The target is the TnpV protein from Bacillota.

Target sequence: MKIKYHKVGDYYYPNLEINKDKVHLSKYGRMKLIFMKEYQKGLYFKLLSTNELNNYLQTIDVEASELYDQLLVDFKKKRNITGNMKEKNQMLWIQEMNNVEICIDELIKNEVIYA

Starting nanobody, numbered sequentially along the chain: QVQLVESGGGLVQAGGSLRLSCAVSGRTLLNFVIGWFRQAPGKEREFVAGIRWYLGTTYVADSAKGRFTISRDNAKNSVYLQMDSLKPEDTALYYCAAGRRHRIPNVDDPEDYDYWGQGTQVTVSS

Modelled complex:
């Protein structure tokens, strides 16, 4: 297989094709990749060179999503955000859900992505 | 910032049962795995079972499947390893360990765990 290269700044990097089907990452997997490339270069290049990077990022992405879902359940219980609230006062429900999502997003970023 | 204290080891006859406890203290463990490892004399540490602290997902090594159960007690901030149908081959020093899930490609690799307890001895006599 021929390896093609692309230029970033003054340096050339190999174009590594993992699969015709691109690995699909959600928000958190993409954020972890960006963070690794800037602040965890050793881990990034190790996983890249051993062909484990995509699997690792997918694992991070799945686990962040699982934490998100469970945190959402727990926050809704703690703050008494219910389907009845949504039916009776949709604006309040939207405000409460948005506040919860902001809190969850910050928790996942700090404890999973930027850790 | 995470402390782990094992307890519950001892001497038990083959076929018996024992429950190990790991008291966990320190910071929030949102994305941590708590694992049990064991080390027999002259051997390397081997994974026994693990549990995701917040989510409760469990992992059990093939050698322990059907015999050992890992669980968490929310009220006591503790992780338990229930060991049933014990065999002489289960004799080892058992360690509780903690590591962040996002830094552990495989939950069964001891090199990926950042915090370790002192260990508790389990001896299974025939």
């Amino acid at each position: 297989m021929k390896i093609k290269y692309h230029k970033v700044g003054d340096y050339y990097y190999p174009n590594l094709e993992i699969n015709k089907d691109k690995v699909h990452l959600s928000k958190y997997g993409r954020m972890k990749l960006i963070f690794m490339k800037e602040y965890q270069k050793g881990l990034y290049f190790k996983l890249l060179s051993t062909n484990e990077l995509n699997n690792y990022l997918q694992t991070i992405d799945v686990e962040a999503s699982e934490l998100y879902d469970q945190l959402l359940v727990d926050f809704k219980k703690k703050r008494n955000i219910t389907g009845n609230m949504k039916e009776k006062n949709q604006m309040l429900w939207i405000q409460e859900m948005n506040n919860v999502e902001i809190c969850i997003d910050e928790l996942i970023k700090n404890e999973v992505i930027y850790a | 910032q995470v402390q782990l204290v094992e307890s519950g080891g001892g001497l038990v006859q083959a076929g018996g049962s024992l429950r190990l406890s790991c008291a966990v203290s320190g910071r929030t463990l949102l994305n941590f795995v708590i694992g049990w490892f064991r080390q027999a004399p002259g051997k390397e540490r081997e994974f026994v079972a693990g549990i995701r602290w917040y989510l409760g997902t469990t992992y059990v090594a093939d050698s322990a499947k059907g015999r050992f159960t890992i669980s968490r007690d929310n009220a006591k901030n503790s992780v338990y390893l229930q060991m049933d149908s014990l065999k002489p081959e289960d004799t080892a020093l058992y360690y509780c360990a903690a590591g962040r899930r996002h830094r552990i490609p495989n939950v069964d690799d001891p090199e990926d765990y950042d915090y370790w307890g002192q260990g508790t001895q389990v001896t299974v006599s025939s």

All structures and effects on binding here are computed, not measured, and reflect how a structure prediction model judges the interface.

What happens when the nanobody takes the swaps Asn31Ser and Asp112Gly? Asn31, in the CDR1 loop, rests against the target's Leu67 and Val112, while Asp112 in CDR3 has no lasting contact.

Result: Predicted affinity is higher, and both swaps are kept. The binder shifts, leaving Ser31 just grazing target Glu63 and Glu111. A smaller side chain may let the loop settle better against these helical residues, though the glycine could also contribute.

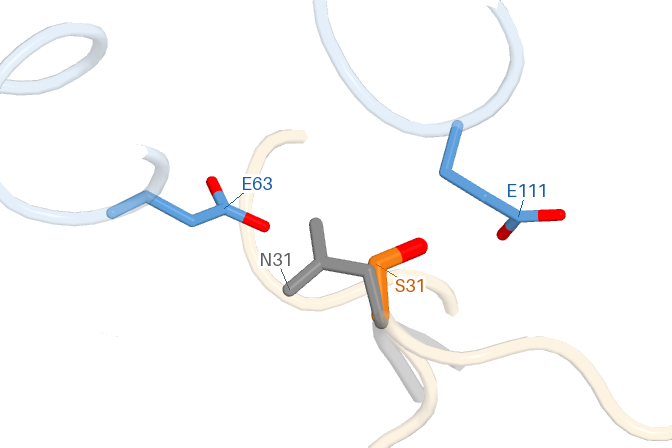
Asn31Ser near target Glu63 and Glu111, with the old binder overlaid on the new pose, the old side chain gray, the new one orange and target residues blue. Throughout, dashed lines are the polar contacts of just the one model drawn; a bond that most other predictions lack is treated as absent in the text.

How does CDR3 respond to Arg101Trp and His102Ile? In the best design so far, Arg101 lies against target Glu63, and His102 against target Ile60 and Val112.

Result: The mutant ranks about the same and is set aside. Trp101 still meets target Glu63, and Ile102 touches target Ile60 and Glu63. Hydrophobic packing seems able to replace the old contacts without improving on them.

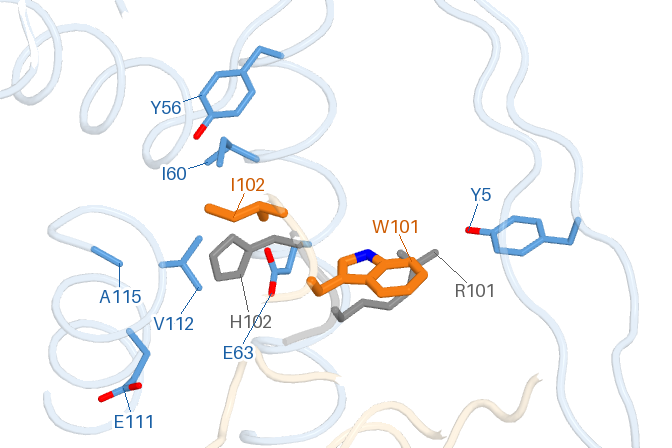
Arg101Trp and His102Ile among target residues including Ile60, Glu63 and Val112.

What about Ser31Glu with Arg100Gln? Ser31 brushes target Glu63 and Glu111, and Arg100 in CDR3 forms a salt bridge with that same Glu111.

Result: Predicted affinity is far lower, and no reliable pose emerges. Charge is the likely cause, since the pair puts an acid beside two target glutamates while removing a positive partner for one of them.

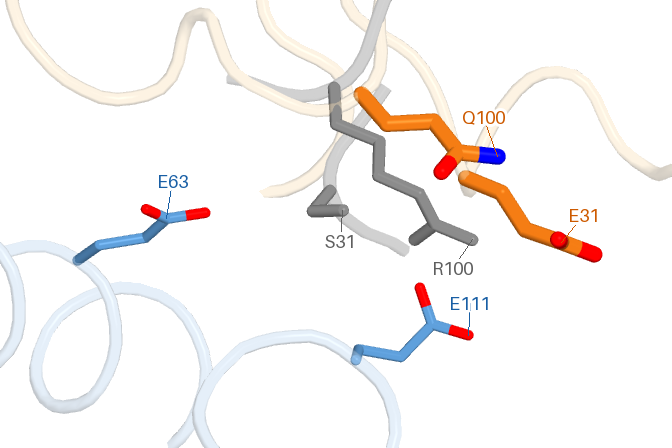
Ser31Glu and Arg100Gln overlaid on the earlier pose, beside target Glu63 and Glu111.

Do Leu30Ile and Gly56Glu make a difference? Leu30 in CDR1 touches target Leu71, Leu107 and Glu111, and its backbone hydrogen-bonds to Glu111. Gly56 in CDR2 has no regular partner.

Result: This mutant ranks higher and becomes the best design so far. Ile30 keeps the backbone bond and now sits against target Leu67 and Glu111, while Glu56 makes no lasting contact. Isoleucine's branching may fit this surface better, but the effects of the two swaps cannot be separated.

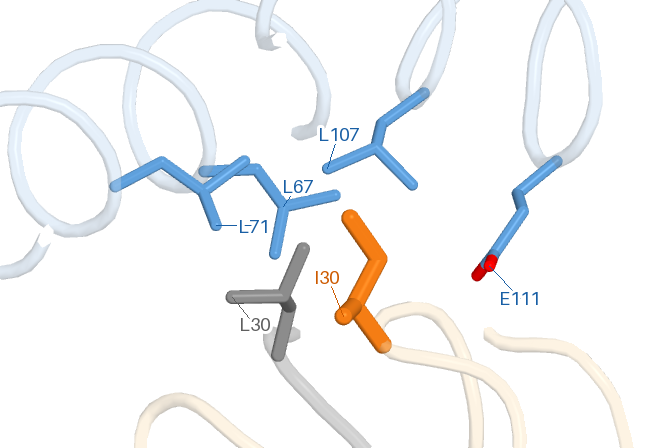
Leu30Ile with target Leu67, Leu71, Leu107 and Glu111.

Where do Tyr54Asn and Arg101Trp lead? Tyr54 in CDR2 lies across target Leu67, Gln70 and Leu71 and hydrogen-bonds to Asp74. The binder's Arg101 leans on target Glu63.

Result: The pair ranks far lower, with no convincing placement on the target. Trp101 was tolerated earlier, so suspicion falls on Asn54, which is probably too small and polar to cover the two leucines.

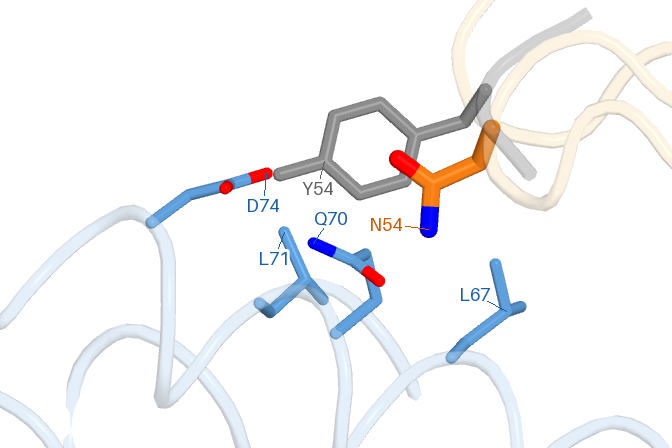
Tyr54Asn overlaid on the earlier pose, with target Leu67, Gln70, Leu71 and Asp74.

And Tyr54Phe, paired with Asp108Gly? The first removes the hydroxyl from the tyrosine that bonds to target Asp74. The second changes a CDR3 residue with no settled contact.

Result: Predicted affinity is essentially unchanged, and neither swap is kept. Phe54 loses the hydrogen bond but lies against target Gln70, Leu71 and Asp74, and Gly108 stays uninvolved. This suggests that the ring matters more than its hydroxyl.

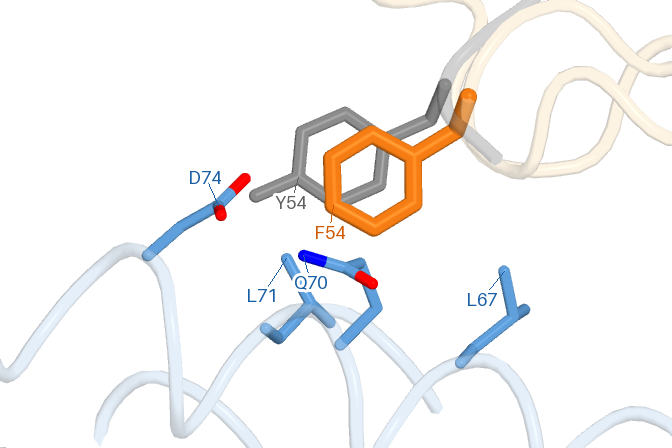
Tyr54Phe beside target Leu67, Gln70, Leu71 and Asp74.

What comes of trimming two side chains with Ser31Gly and Leu55Val? Ser31 now hydrogen-bonds to the backbone of target Glu111, and Leu55 in CDR2 spans target Glu66, Leu67 and Gln70.

Result: The mutant ranks lower. Gly31 has no stable contact, Val55 no longer reaches target Glu66, and the binder's His102 leaves target Ile60. These losses apparently outweigh new contacts from Ile30 to target Leu107 and from Arg52 to target Glu63.

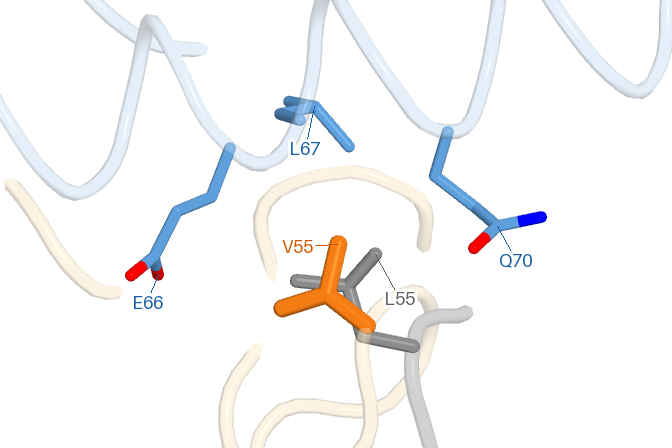
Leu55Val with target Glu66, Leu67 and Gln70.

How do Arg100Met and His102Leu fare in CDR3? Arg100 currently touches target Ala115. His102 contacts target Ile60 and Val112, and its backbone bonds to Glu63.

Result: Predicted affinity is lower. In a shifted pose, Met100 still touches target Ala115, while Leu102 meets target Ile60, Glu63 and Val112 and bonds through its backbone to Tyr56. The binder's Ile30 gains packing too, and Arg101 gains a salt bridge to target Glu63, so the contacts do not explain the drop.

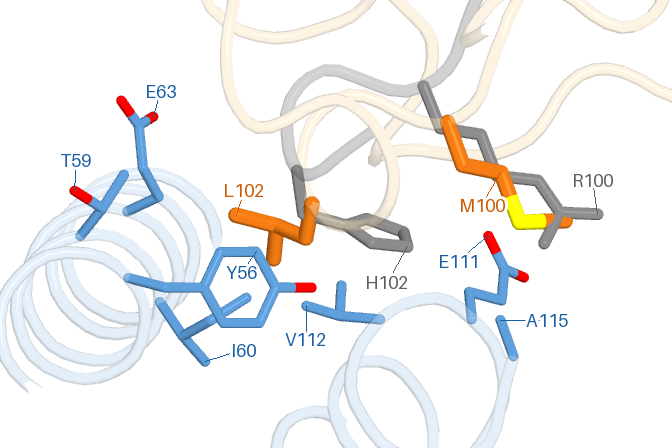
Arg100Met and His102Leu with target residues including Tyr56, Ile60, Glu63 and Ala115.

What if Ser31Asn restores the starting residue, alongside Arg101Leu? Ser31 bonds to the backbone of target Glu111, and Arg101 rests on target Glu63.

Result: This combination ranks lower. Asn31 trades the hydrogen bond for contact with target Leu67 and Val112, Leu101 stays on target Glu63, and Ile30 picks up target Leu107. The cost could come from the lost bond or from removing a positive charge beside a glutamate.

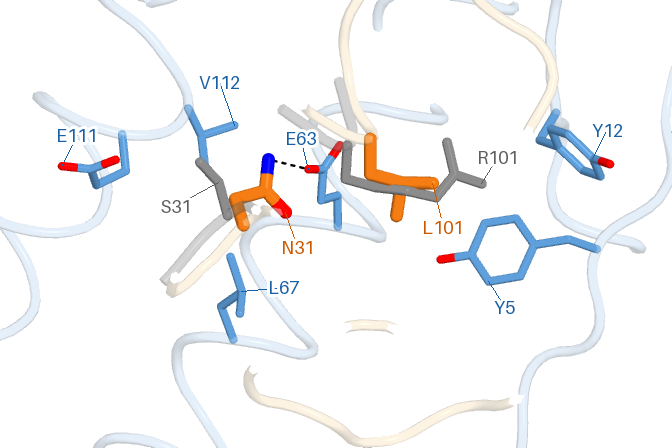
Ser31Asn and Arg101Leu near target Glu63, Leu67, Glu111 and Val112.

What is the effect of Tyr54Lys with Asn106Leu? Tyr54 covers target Leu67, Gln70 and Leu71 and bonds to Asp74, whereas Asn106 in CDR3 has no consistent contact.

Result: Predicted affinity is much lower, and the binder's position becomes uncertain. Lysine could in principle pair with target Asp74, but a flexible, charged chain is probably a poor substitute for a flat ring over leucines. Leu106 may play a part as well.

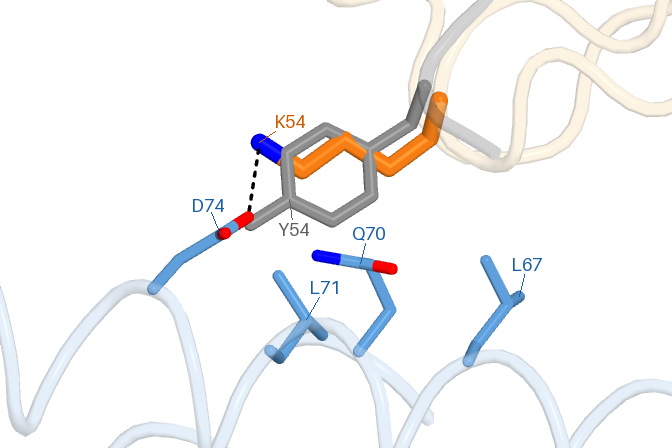
Tyr54Lys with target Leu67, Gln70, Leu71 and Asp74.

How does Ser31Asn do in the company of Pro105Arg? Ser31 has its bond to the target's Glu111 backbone, and Pro105 in CDR3 makes no steady contact.

Result: The mutant ranks lower. This time Asn31 keeps the bond and touches target Val112, and Ile30 adds target Leu107. Arg105 forms a salt bridge with target Glu52 but comes close to the like charge of Lys46. That repulsion may hurt, although Asn31 has now trailed Ser31 in three different pairings, which points to a preference for serine.

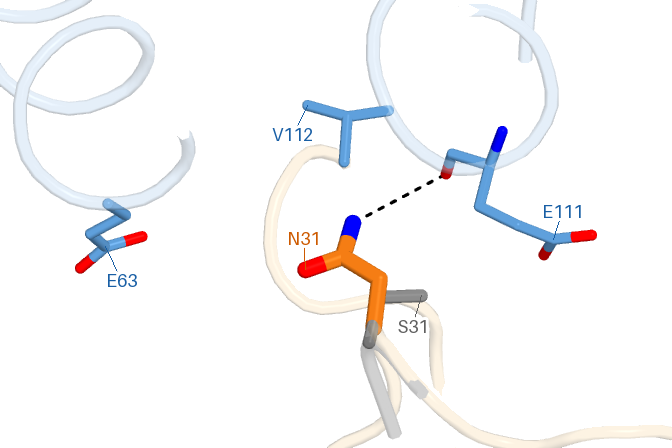
Ser31Asn beside target Glu63, Glu111 and Val112.

What do two aromatic swaps in CDR1, Leu29Trp and Ile30Phe, bring? Leu29 touches target Glu111. Ile30 contacts target Leu67 and Glu111, with a backbone bond to the latter.

Result: Predicted affinity comes out lower. Both residues hold on to target Glu111, and Phe30 exchanges target Leu67 for Leu71 and Leu107. The binder moves, adding a bond from Ser31 to target Glu111 and contact between Pro105 and target Tyr56. The contacts offer no clear explanation, though the larger rings may force a less favorable seating.

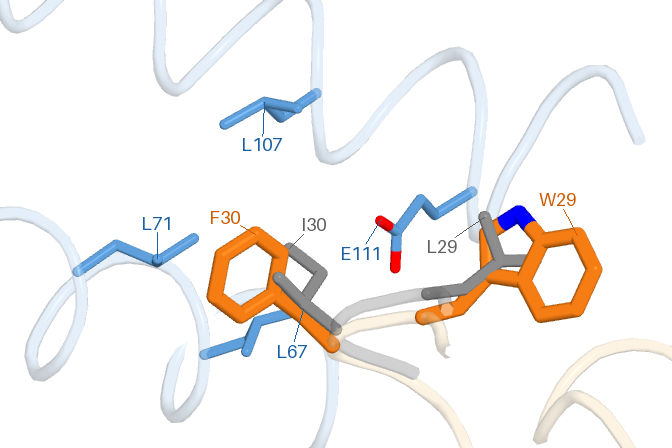
Leu29Trp and Ile30Phe with target Leu67, Leu71, Leu107 and Glu111.

What about Arg101His and Asp114Ala, both in CDR3? Arg101 lies against target Glu63, and Asp114 has no regular partner on the target.

Result: The mutant ranks higher, so both swaps join the best design so far. His101 keeps the packing against target Glu63 and adds a hydrogen bond to it, a plausible source of the gain. Ala114 makes no lasting contact, but shedding a negative charge might also help against this acidic site.

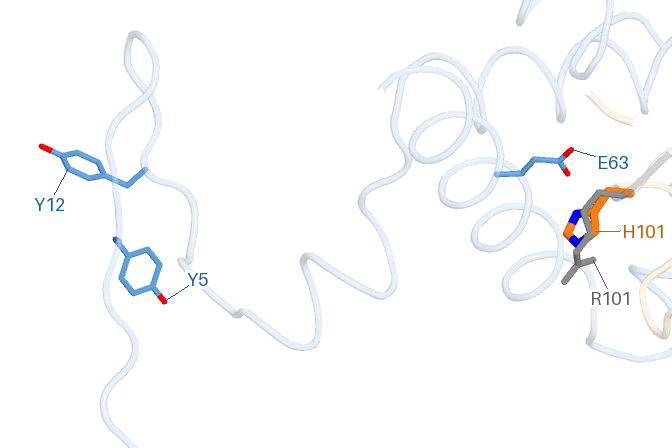
Arg101His with target Glu63, Tyr5 and Tyr12.

How do Ile30Pro and His101Tyr compare? Ile30 now rests on target Glu111, while His101 touches and bonds to target Glu63.

Result: Predicted affinity is far lower, with no dependable pose. Proline restricts the backbone and lacks an amide hydrogen, so it may distort CDR1. The longer tyrosine may also miss the bond that histidine makes.

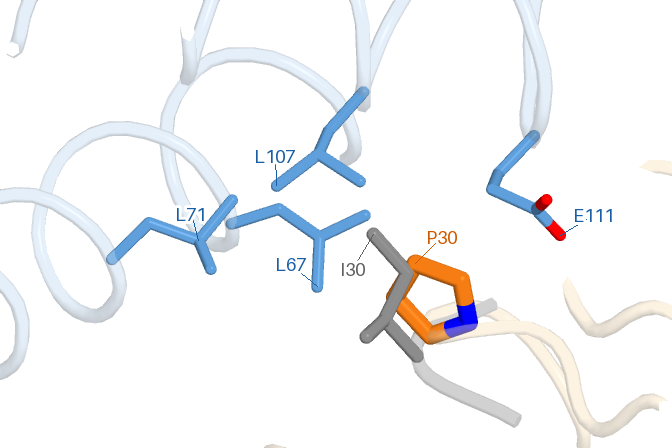
Ile30Pro overlaid on the earlier pose, near target Leu67, Leu71, Leu107 and Glu111.

What if Tyr54Ile and Leu55Tyr move the aromatic ring one place along CDR2? Together, the old residues cover target Glu66, Leu67, Gln70 and Leu71 and bond to Asp74.

Result: The mutant ranks much lower and docks differently. Ile54 now meets target Val8, Thr59 and Val62, and Tyr55 meets target Gln58 and Thr59. The original fit seems to depend on each shape being in its own place, beyond overall hydrophobicity.

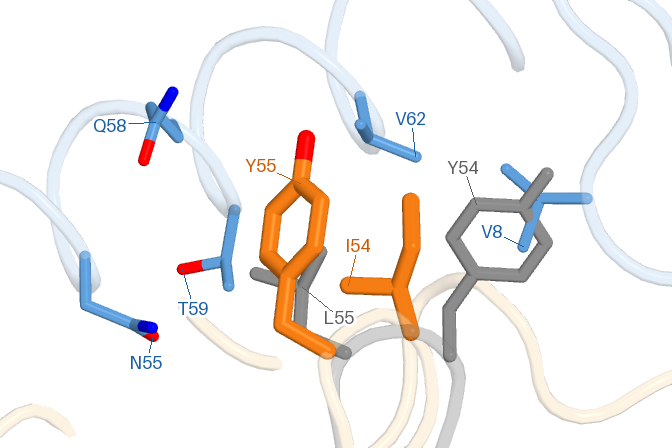
Tyr54Ile and Leu55Tyr near target Val8, Gln58, Thr59 and Val62, with the old binder overlaid on the new pose.

What follows from His101Leu and Gly112Ala? His101 is hydrogen-bonded to target Glu63, and the binder's Gly112 has no stable contact.

Result: Predicted affinity is sharply lower. Neither new residue engages the target steadily. Binder residues 29 to 31 gain contacts with target Glu111, but Arg27 and Arg100 lose their salt bridges to it, and Arg100 leaves target Ala115. Leucine's side chain cannot hydrogen-bond and alanine is less flexible than glycine, so either might unsettle CDR3.

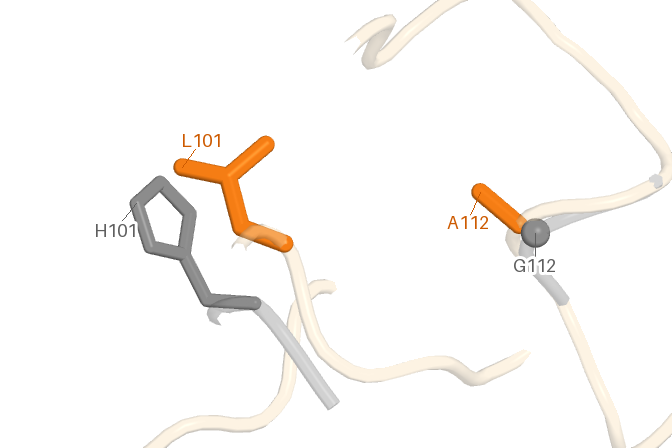
His101Leu and Gly112Ala, with the old binder overlaid on the new pose and no target residues drawn.

How does CDR2 take to Arg52Glu and Tyr54Asp? Arg52 forms a salt bridge with target Glu66, and Tyr54 sits on target Leu67, Gln70 and Leu71 while bonding to Asp74.

Result: This pair ranks far lower and cannot be placed with confidence. In the old pose the new acids would face target Glu66 and Asp74, so repulsion probably compounds the loss of the ring.

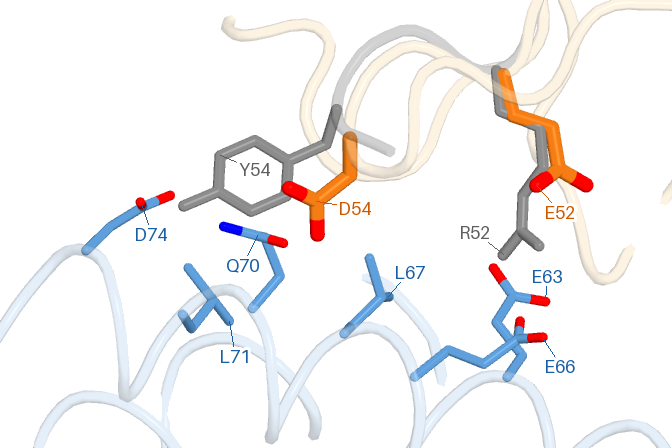
Arg52Glu and Tyr54Asp overlaid on the earlier pose, with target residues including Glu66, Leu67, Leu71 and Asp74.

What do Arg100Met and Arg103Leu do in CDR3? Arg100 now holds target Glu111 through a salt bridge and a bond to its backbone, and also touches Ala115. Arg103 only skims target Gln40 and Ala115.

Result: Predicted affinity is much lower, and no clear pose is found. Methionine cannot reproduce the polar contacts of Arg100, and losing two positive charges likely reduces attraction to the acidic surface.

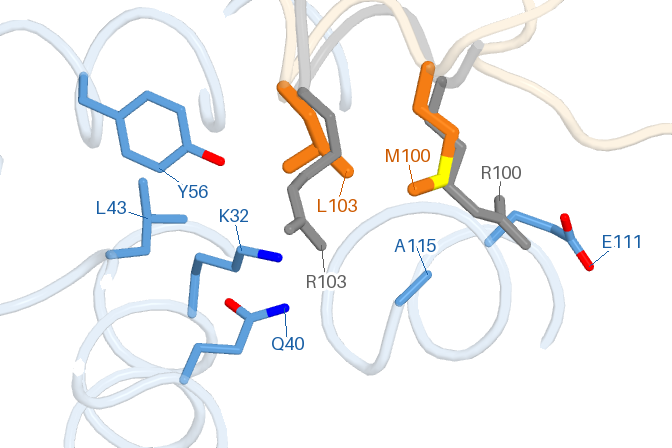
Arg100Met and Arg103Leu overlaid on the earlier pose, near target Gln40, Glu111 and Ala115.

The best design overall carries Leu30Ile, Asn31Ser, Gly56Glu, Arg101His, Asp112Gly and Asp114Ala. It ranks far higher than the starting nanobody, and its interface is predicted with moderate confidence.

Final sequence: QVQLVESGGGLVQAGGSLRLSCAVSGRTLISFVIGWFRQAPGKEREFVAGIRWYLETTYVADSAKGRFTISRDNAKNSVYLQMDSLKPEDTALYYCAAGRHHRIPNVDDPEGYAYWGQGTQVTVSS

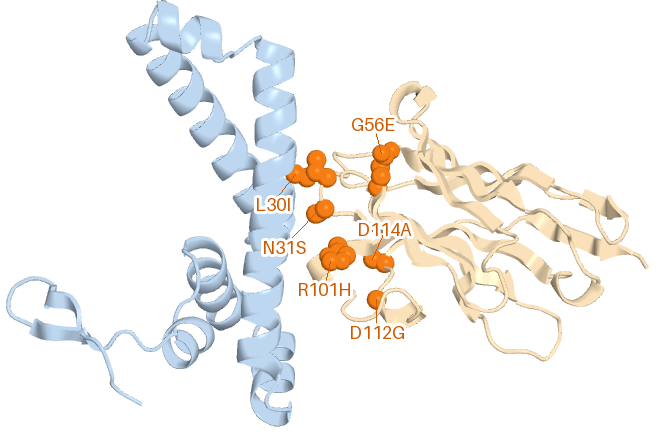
The final complex, with the target pale blue, the binder pale orange and the side chains that differ from the start as orange spheres.

For TnpV, the predictions favor a binder that covers the hydrophobic patch at target Leu67 and Leu71 and meets the surrounding acids with positive charges and hydrogen bonds. In CDR2, that means an aromatic ring at 54, either tyrosine or phenylalanine, with leucine at 55 and Arg52 facing target Glu66. In CDR1, they favor isoleucine at 30 and a small, polar serine at 31, which join Arg27 around target Glu111. In CDR3, the preferred arrangement has Arg100 on target Glu111, His101 bonded to target Glu63, and His102 against target Ile60, Val112 and Ala115, although Trp101 with Ile102 was tolerated in an earlier design.

The predictions argue against acids at binder positions 31, 52 and 54, a non-aromatic residue at 54, proline or bulky rings around 30, leucine at 101, and removing the arginines at 100 and 103. Because every mutant carries two swaps, these preferences are inferences, firmest where several mutants agree, as they do for the ring at 54, serine at 31 and arginine at 100.